Target, tRNA-specific adenosine deaminase (the sequence may be one domain of it): MFFNGTEALRGQEASSDPTHKINPKAFSEQDRLFMHAALEEAEKALAHGDVPVGAVIVQKGRIIGRGHNCREADRDVTAHAEILALRDAGASSGGWRLEGAMLYVTLEPCPMCAAAIVQAKLSQVVYGVDDPRLGAAGSLLNLLQFPGFHHDVLIRSGLEAQTCGNLLKAFFEDKR
Starting binder, a 74-residue minibinder: MDEELEELLDDLVIAGVKKNVRPDDPETKKRYKEVRKKARERLEKLAKEDPELAKEMKKEFLFKSGLFKKEKLQ

Predicted complex (target, then binder):
Amino acid sequence: MFFNGTEALRGQEASSDPTHKINPKAFSEQDRLFMHAALEEAEKALAHGDVPVGAVIVQKGRIIGRGHNCREADRDVTAHAEILALRDAGASSGGWRLEGAMLYVTLEPCPMCAAAIVQAKLSQVVYGVDDPRLGAAGSLLNLLQFPGFHHDVLIRSGLEAQTCGNLLKAFFEDKR
Amino acid sequence: MDEELEELLDDLVIAGVKKNVRPDDPETKKRYKEVRKKARERLEKLAKEDPELAKEMKKEFLFKSGLFKKEKLQ
């Protein structure tokens, strides 16, 4: 593997870290309700043996799209919770631009989903548990705030992280 | 914060996933019911000791209990 530091050209933001981590008191009751909805989506993935990741898209205080991991169910490598939630939101809103909308997702987005989030013009991502291996919202790299995309996404992390993490841990401990 | 109840709620989520992943193993359902009962009992005791904390933790208990099953929790 040769990705060892070639991202030097993607310097961190000079005025802030690449993630906008905030203490738990910064999450509102509404934030918690939306992450709970994402957790309900994540649980649905268990029925078809998919990794339990769930996502909702919120605009103007309302859920406009939902998705959960369906990679196994759909035999589709791109069928991540975020991708399916974005497709659902696009269908319900009548357009692909989701400016002002927010994504709540139980696991940090991977590079594929991070790029899709930027393309959809989302204003913010709230995620639960970090993904140190594939996380593209600050753990492995930060594509959500890559300067060359000409669109920055506000990042908040850690909402319901323990619950989100336990869902994944229990799934992988029993998977054979 | 009540550490015992927090641990029981973590165990509840873990047991709930295992119950749904391996529904053919009767020990998974038995374990889930056991943890849920312990969490409910601890919540009831907490309600007498610290009613405001118990009110907050009851929200999490009801959510996590409902996540894996449609059950009547009062």

The target's enzyme family converts adenosine to inosine in tRNA. The site studied here lies mostly on two stretches of target helix: one runs from E29 to L46, the other from Q162 to D174, with E160 in a loop just before it. The surface is mixed. L39, L46, L167, A170 and F171 offer greasy patches, while E29, E40, E43, E160 and D174 bring negative charge. The binder meets it with helix 1 (D10 to V21), the loop residue R22, and helix 3 (E60 to F68). Every structure and every outcome below is a computer prediction, not a laboratory measurement. Each candidate is made from the best design so far, which at first is the starting design, and replaces it only if it scores above it.

What happens when the binder takes D10->H/R22->N/L67->Y? In the starting design, binder D10 packs against the target's Q162 and hydrogen-bonds to N166, R22 hydrogen-bonds to the backbone of D174, and L67 packs against E40 and E43. The candidate scores below the best design so far, which stays in place. The model gives no trustworthy placement for the new side chains, so their contacts can't be read. Three contact residues change at once, and the loss can't be pinned on any one of them.

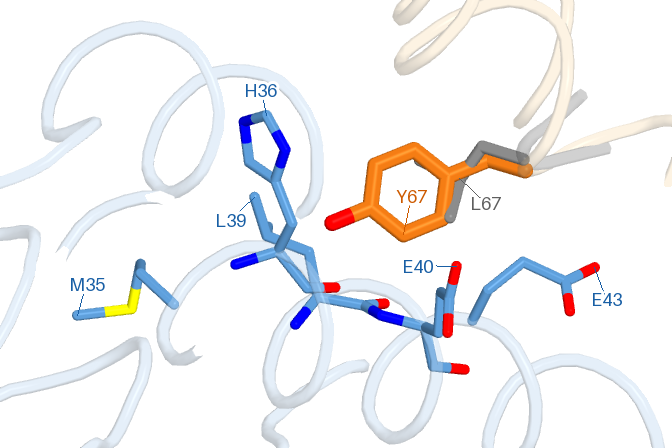
L67->Y laid onto the earlier design's pose, with the old side chain in gray, the new one in orange and the target's M35, H36, L39, E40 and E43 in blue. Dashes in these pictures mark polar contacts in a single prediction; some don't hold up in repeat predictions, and the text doesn't count them.

How does F63->L fare, as a single edit on helix 3? Binder F63 lies against the target's H36, L39 and E40. By the model, the candidate is less likely to bind, and the best design so far is kept. L63 has no reliable pose. A likely reason is that leucine, smaller and not aromatic, fills less of the space that phenylalanine covers.

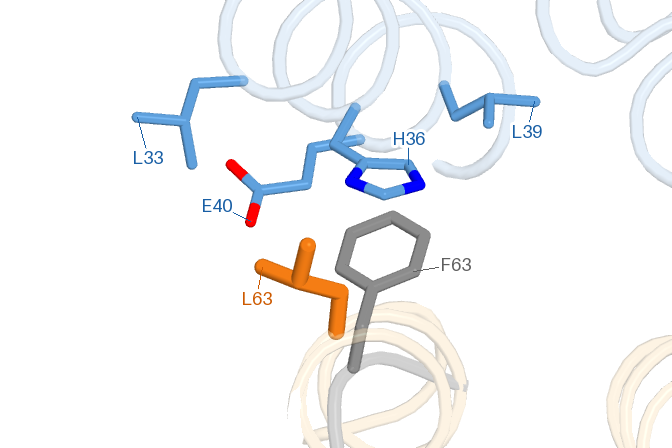
F63->L beside the target's L33, H36, L39 and E40.

What does V21->I/E27->K/Y32->F do? Binder V21, at the end of helix 1, packs against the target's D174; E27 and Y32, both on helix 2, have no steady contact with the target. The predicted effect is positive and large, so this candidate becomes the best design so far. I21 now reaches L46 and F171 as well as D174, while V13 gives up L167 and V17 gives up F171. The larger greasy side chain may help by covering more of that patch, but the three edits came together, and K27 and F32 still touch nothing steadily, so their share is unknown.

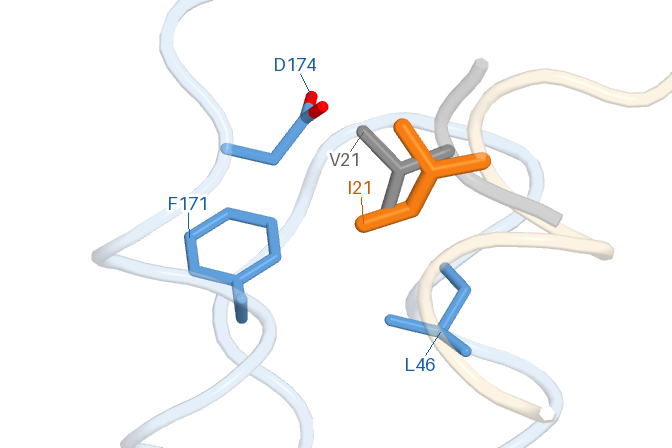
V21->I beside the target's L46, F171 and D174.

Can the loop position take the opposite charge, as R22->D? In the current best design, binder R22 packs against the target's D174 and forms a salt bridge with it. The candidate is far inferior by the score and is set aside. D22 keeps no steady contact with the target. The probable cause is charge: two aspartates repel where an arginine and an aspartate attract.

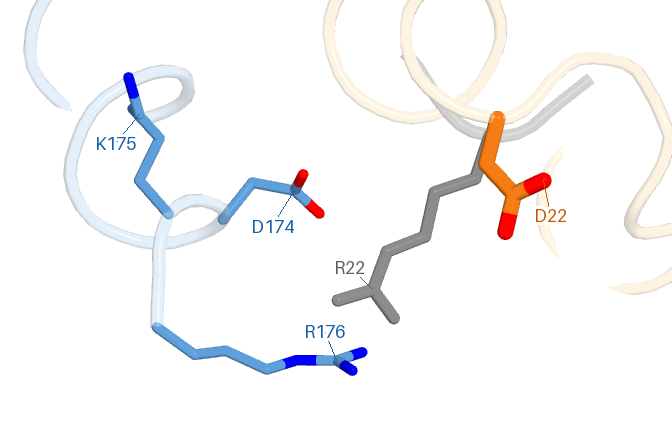
R22->D beside the target's D174, K175 and R176.

What about A47->E, on helix 2 and away from the interface? Binder A47 has no steady contact with the target. This candidate scores above the best design so far and takes its place. E47 touches nothing on the target either. Elsewhere, V13 regains its packing on the target's L167, while K59 loses a salt bridge with the target's E29. Those shifts point in opposite directions, and the contacts don't explain the gain.

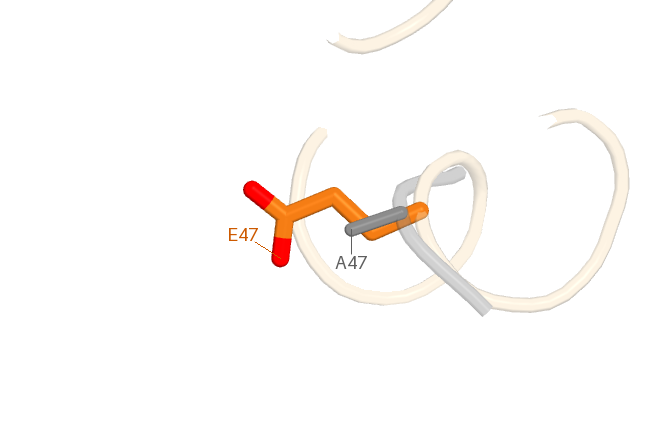
A47->E, with no target residue close enough to be drawn.

How does the interface respond to I14->G/K18->R/K64->D? Binder I14 packs against the target's N166 and A170, K18 only grazes E173, and K64 packs against T163 and hydrogen-bonds to it. By the model, the candidate is much less likely to bind, and the best design so far is unchanged. None of the three new residues has a dependable pose. Glycine has no side chain to pack with, and aspartate reverses lysine's charge; either could contribute, but the trial can't separate them.

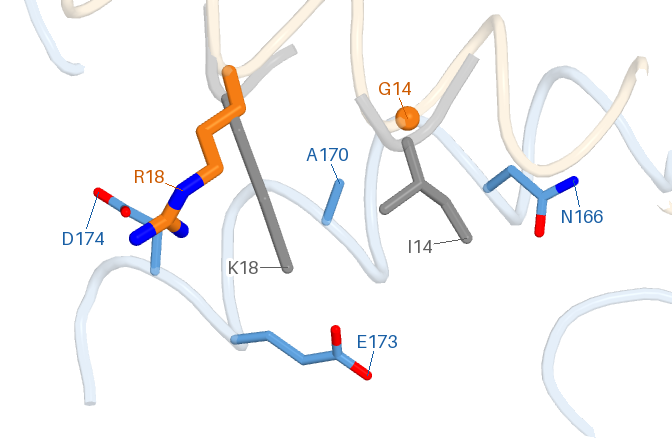
I14->G and K18->R laid onto the earlier design's pose, beside the target's N166, A170, E173 and D174.

What if the greasy residue at 67 becomes acidic, L67->D? Binder L67 packs against the target's E40 and E43. The predicted effect is negative and large, so the edit is not carried forward. D67 can't be placed with confidence. The likely trouble is a negative charge set beside two glutamates, with the greasy packing gone as well.

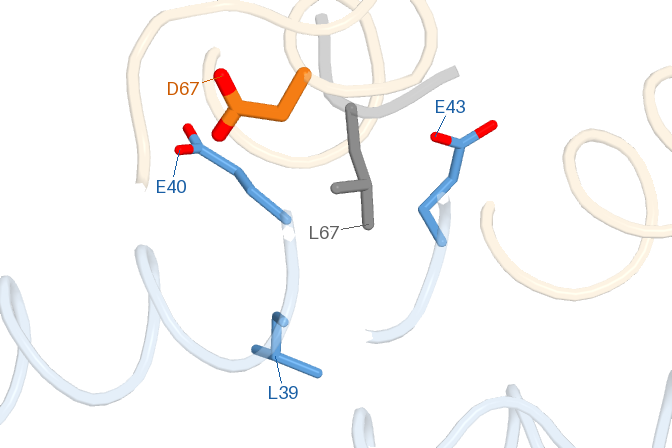
L67->D laid onto the earlier design's pose, beside the target's L39, E40 and E43.

And if a lysine goes in near the target's D174, as I21->K? Binder I21 packs against the target's L46 and D174. The candidate scores far below the best design so far, which remains. K21 does find partners: it packs against F171 and hydrogen-bonds to the backbone of D174. Its contact with L46 is gone, though, and the polar bond probably doesn't repay the loss of a compact greasy side chain.

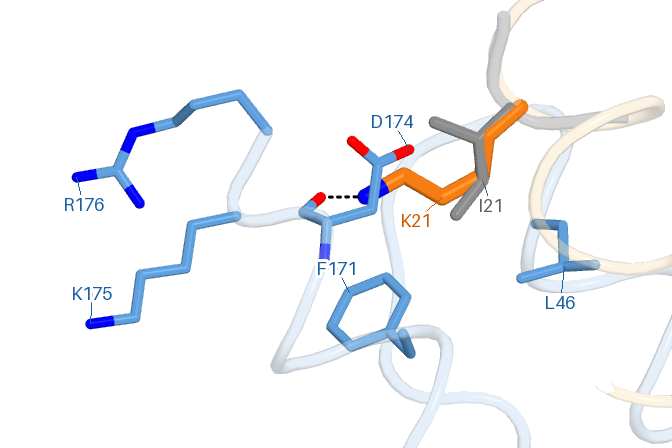
I21->K beside the target's L46, F171, D174, K175 and R176.

Is positive charge all that matters in the loop? R22->K keeps the charge and changes the shape. Binder R22 packs against the target's D174 and holds a salt bridge with it. By the score, this candidate is far inferior, and the arginine stays. K22 scarcely meets D174, and the salt bridge is lost. Charge alone seems not to be enough; arginine's larger charged group may be better suited to holding D174.

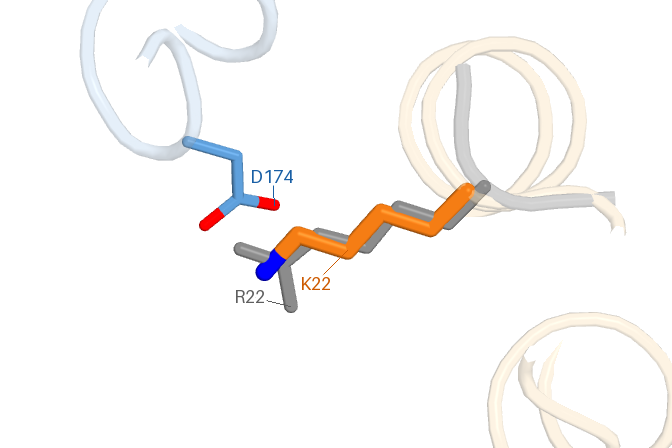
R22->K beside the target's D174.

What does R22->A/E60->T/L67->F change? Binder R22 has its packing and salt bridge with the target's D174, E60 sits near the target's E160 with the same charge, and L67 packs against E40 and E43. The candidate is much less likely to bind, by the model, and is dropped. No new side chain has a reliable pose. Losing the arginine probably matters, since both edits made at R22 alone also score far below, but the effects of T60 and F67 stay hidden.

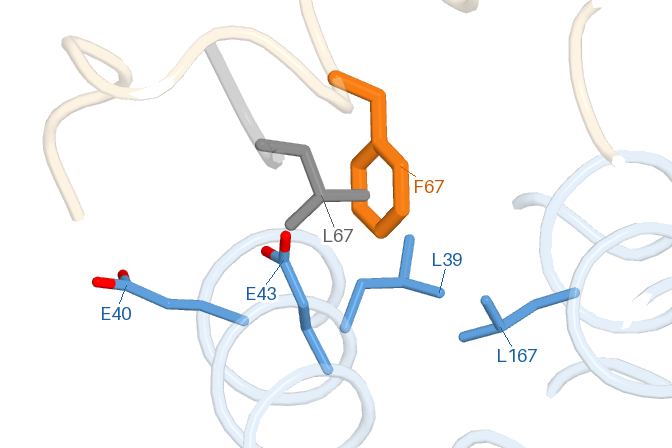
L67->F beside the target's L39, E40, E43 and L167.

How well does the site accept reshaped greasy residues, V13->I/F63->W/L67->A? Binder V13 packs against the target's N166 and L167, F63 against H36, L39 and E40, and L67 against E40 and E43. The predicted effect is strongly negative, and the best design so far holds. The model can't settle the new residues. Two side chains grow and one shrinks, so a poorer fit is plausible, but which edit causes it is not shown.

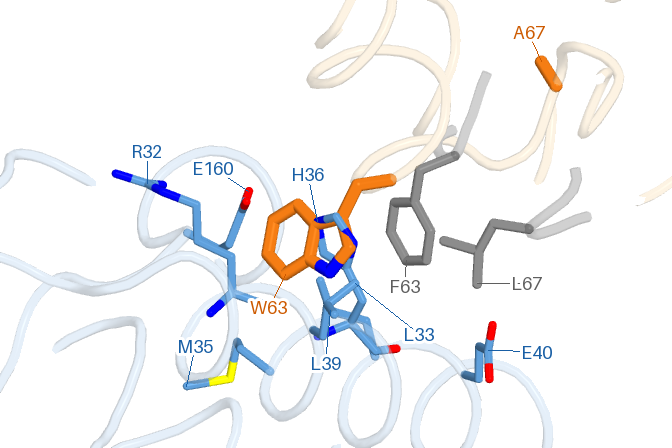
F63->W and L67->A laid onto the earlier design's pose, beside the target's R32, L33, M35, H36, L39, E40 and E160.

What follows from I14->V/K18->P/R22->K? Binder I14 packs against the target's N166 and A170, K18 grazes E173, and R22 packs against D174 and forms its salt bridge. This candidate falls far below the best design so far, which is retained. Its new residues have no trustworthy placement. R22->K is already costly alone, and a proline within helix 1 tends to disrupt the helix, so I14->V can't be judged here.

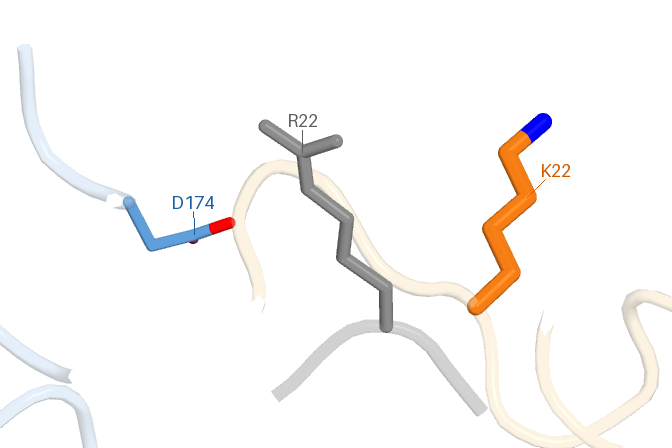
R22->K laid onto the earlier design's pose, beside the target's D174.

How does position 14 take a charged side chain, I14->K? Binder I14 packs against the target's N166 and A170. The candidate is far inferior by the score, and isoleucine is kept. K14 has no dependable pose. The likely reason is that a long, charged side chain is a poor substitute for a greasy one beside A170.

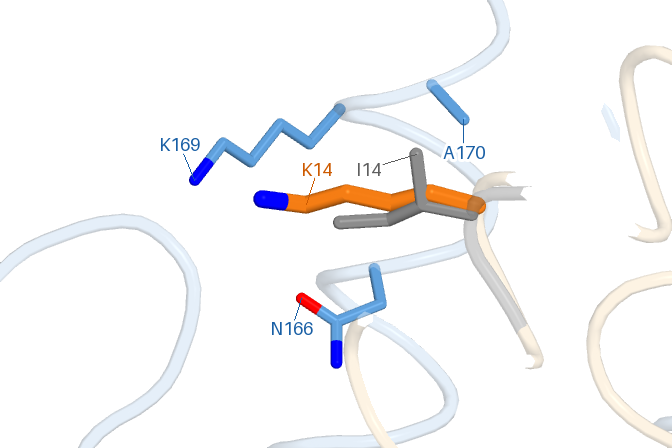
I14->K laid onto the earlier design's pose, beside the target's N166, K169 and A170.

What does one added hydroxyl do, in F63->Y? Binder F63 packs against the target's H36, L39 and E40. By the model, the candidate is much less likely to bind, so the phenylalanine stays. Y63 keeps its packing on H36 and L39 and gains a hydrogen bond to the backbone of H36, but it loses E40, and V13 loses L167. The new bond seems not to make up for the packing given up.

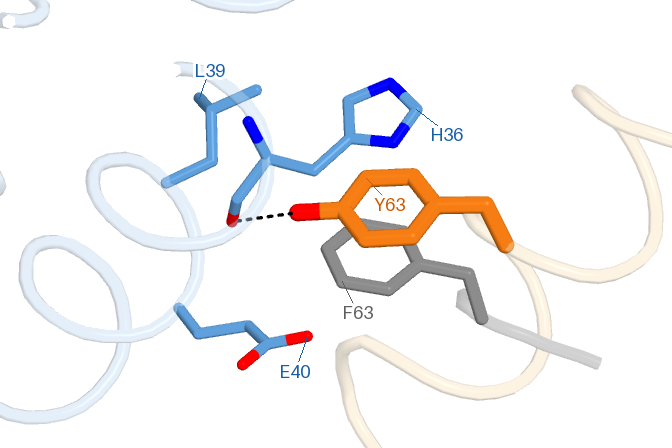
F63->Y beside the target's H36, L39 and E40.

What does K69->E do, near the end of helix 3? Binder K69 has no steady contact with the target. The candidate is superior by the score and becomes the best design so far. E69 makes no steady contact either, so the interface offers no explanation for the gain.

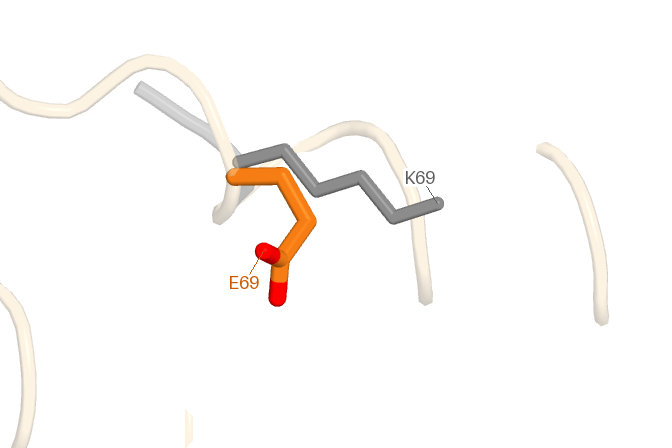
K69->E, with no target residue close enough to be drawn.

That candidate is the overall best. It carries V21->I, E27->K, Y32->F, A47->E and K69->E, and it scores far above the starting design.

Final binder: MDEELEELLDDLVIAGVKKNIRPDDPKTKKRFKEVRKKARERLEKLEKEDPELAKEMKKEFLFKSGLFEKEKLQ

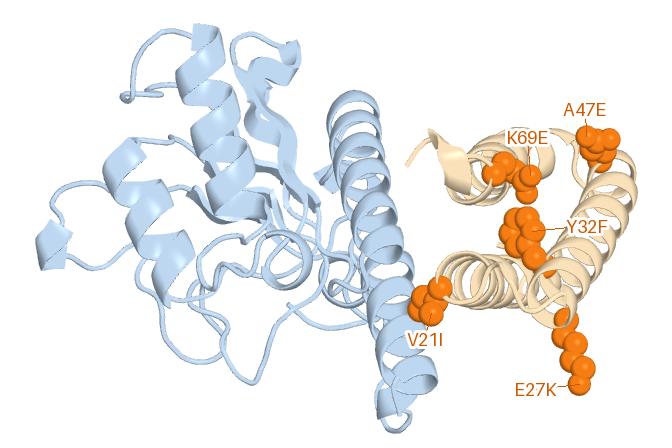
The whole final complex, with the target in pale blue, the binder in pale orange, and the side chains that differ from the start as orange spheres.

So what does this target want from a binder? The predictions favor a greasy face on helix 1. Position 14 should stay greasy, since lysine there scores far below; valine and glycine were tried only alongside other edits. Position 21 suits isoleucine, which reaches the target's L46, F171 and D174. Lysine alone does badly there, though isoleucine's own share of the gain was never isolated. V13 and V17 extend this face in the model, but V13 was changed only in company and V17 not at all.

At position 22, the predictions favor arginine specifically, paired with the target's D174. Aspartate and lysine each fail alone, so neither the wrong charge nor the right charge on a different side chain is enough.

On helix 3, position 63 favors phenylalanine: leucine scores below it and tyrosine far below, even with an added hydrogen bond. Position 67 favors a greasy residue and should avoid acid beside the target's E40 and E43. Leucine is the safe choice, as tyrosine, phenylalanine and alanine were tested only in groups. F68, which packs against E43 and L167, was never varied.

The polar contacts made by D10, N20 and K64 look worth keeping, but no edit tests any of them alone. Nor is it settled whether E60, close to the target's like-charged E160, is a weakness. Glutamate at positions 47 and 69 is favored without touching the target, a reminder that residues outside the interface can shift a prediction for reasons the contacts don't reveal.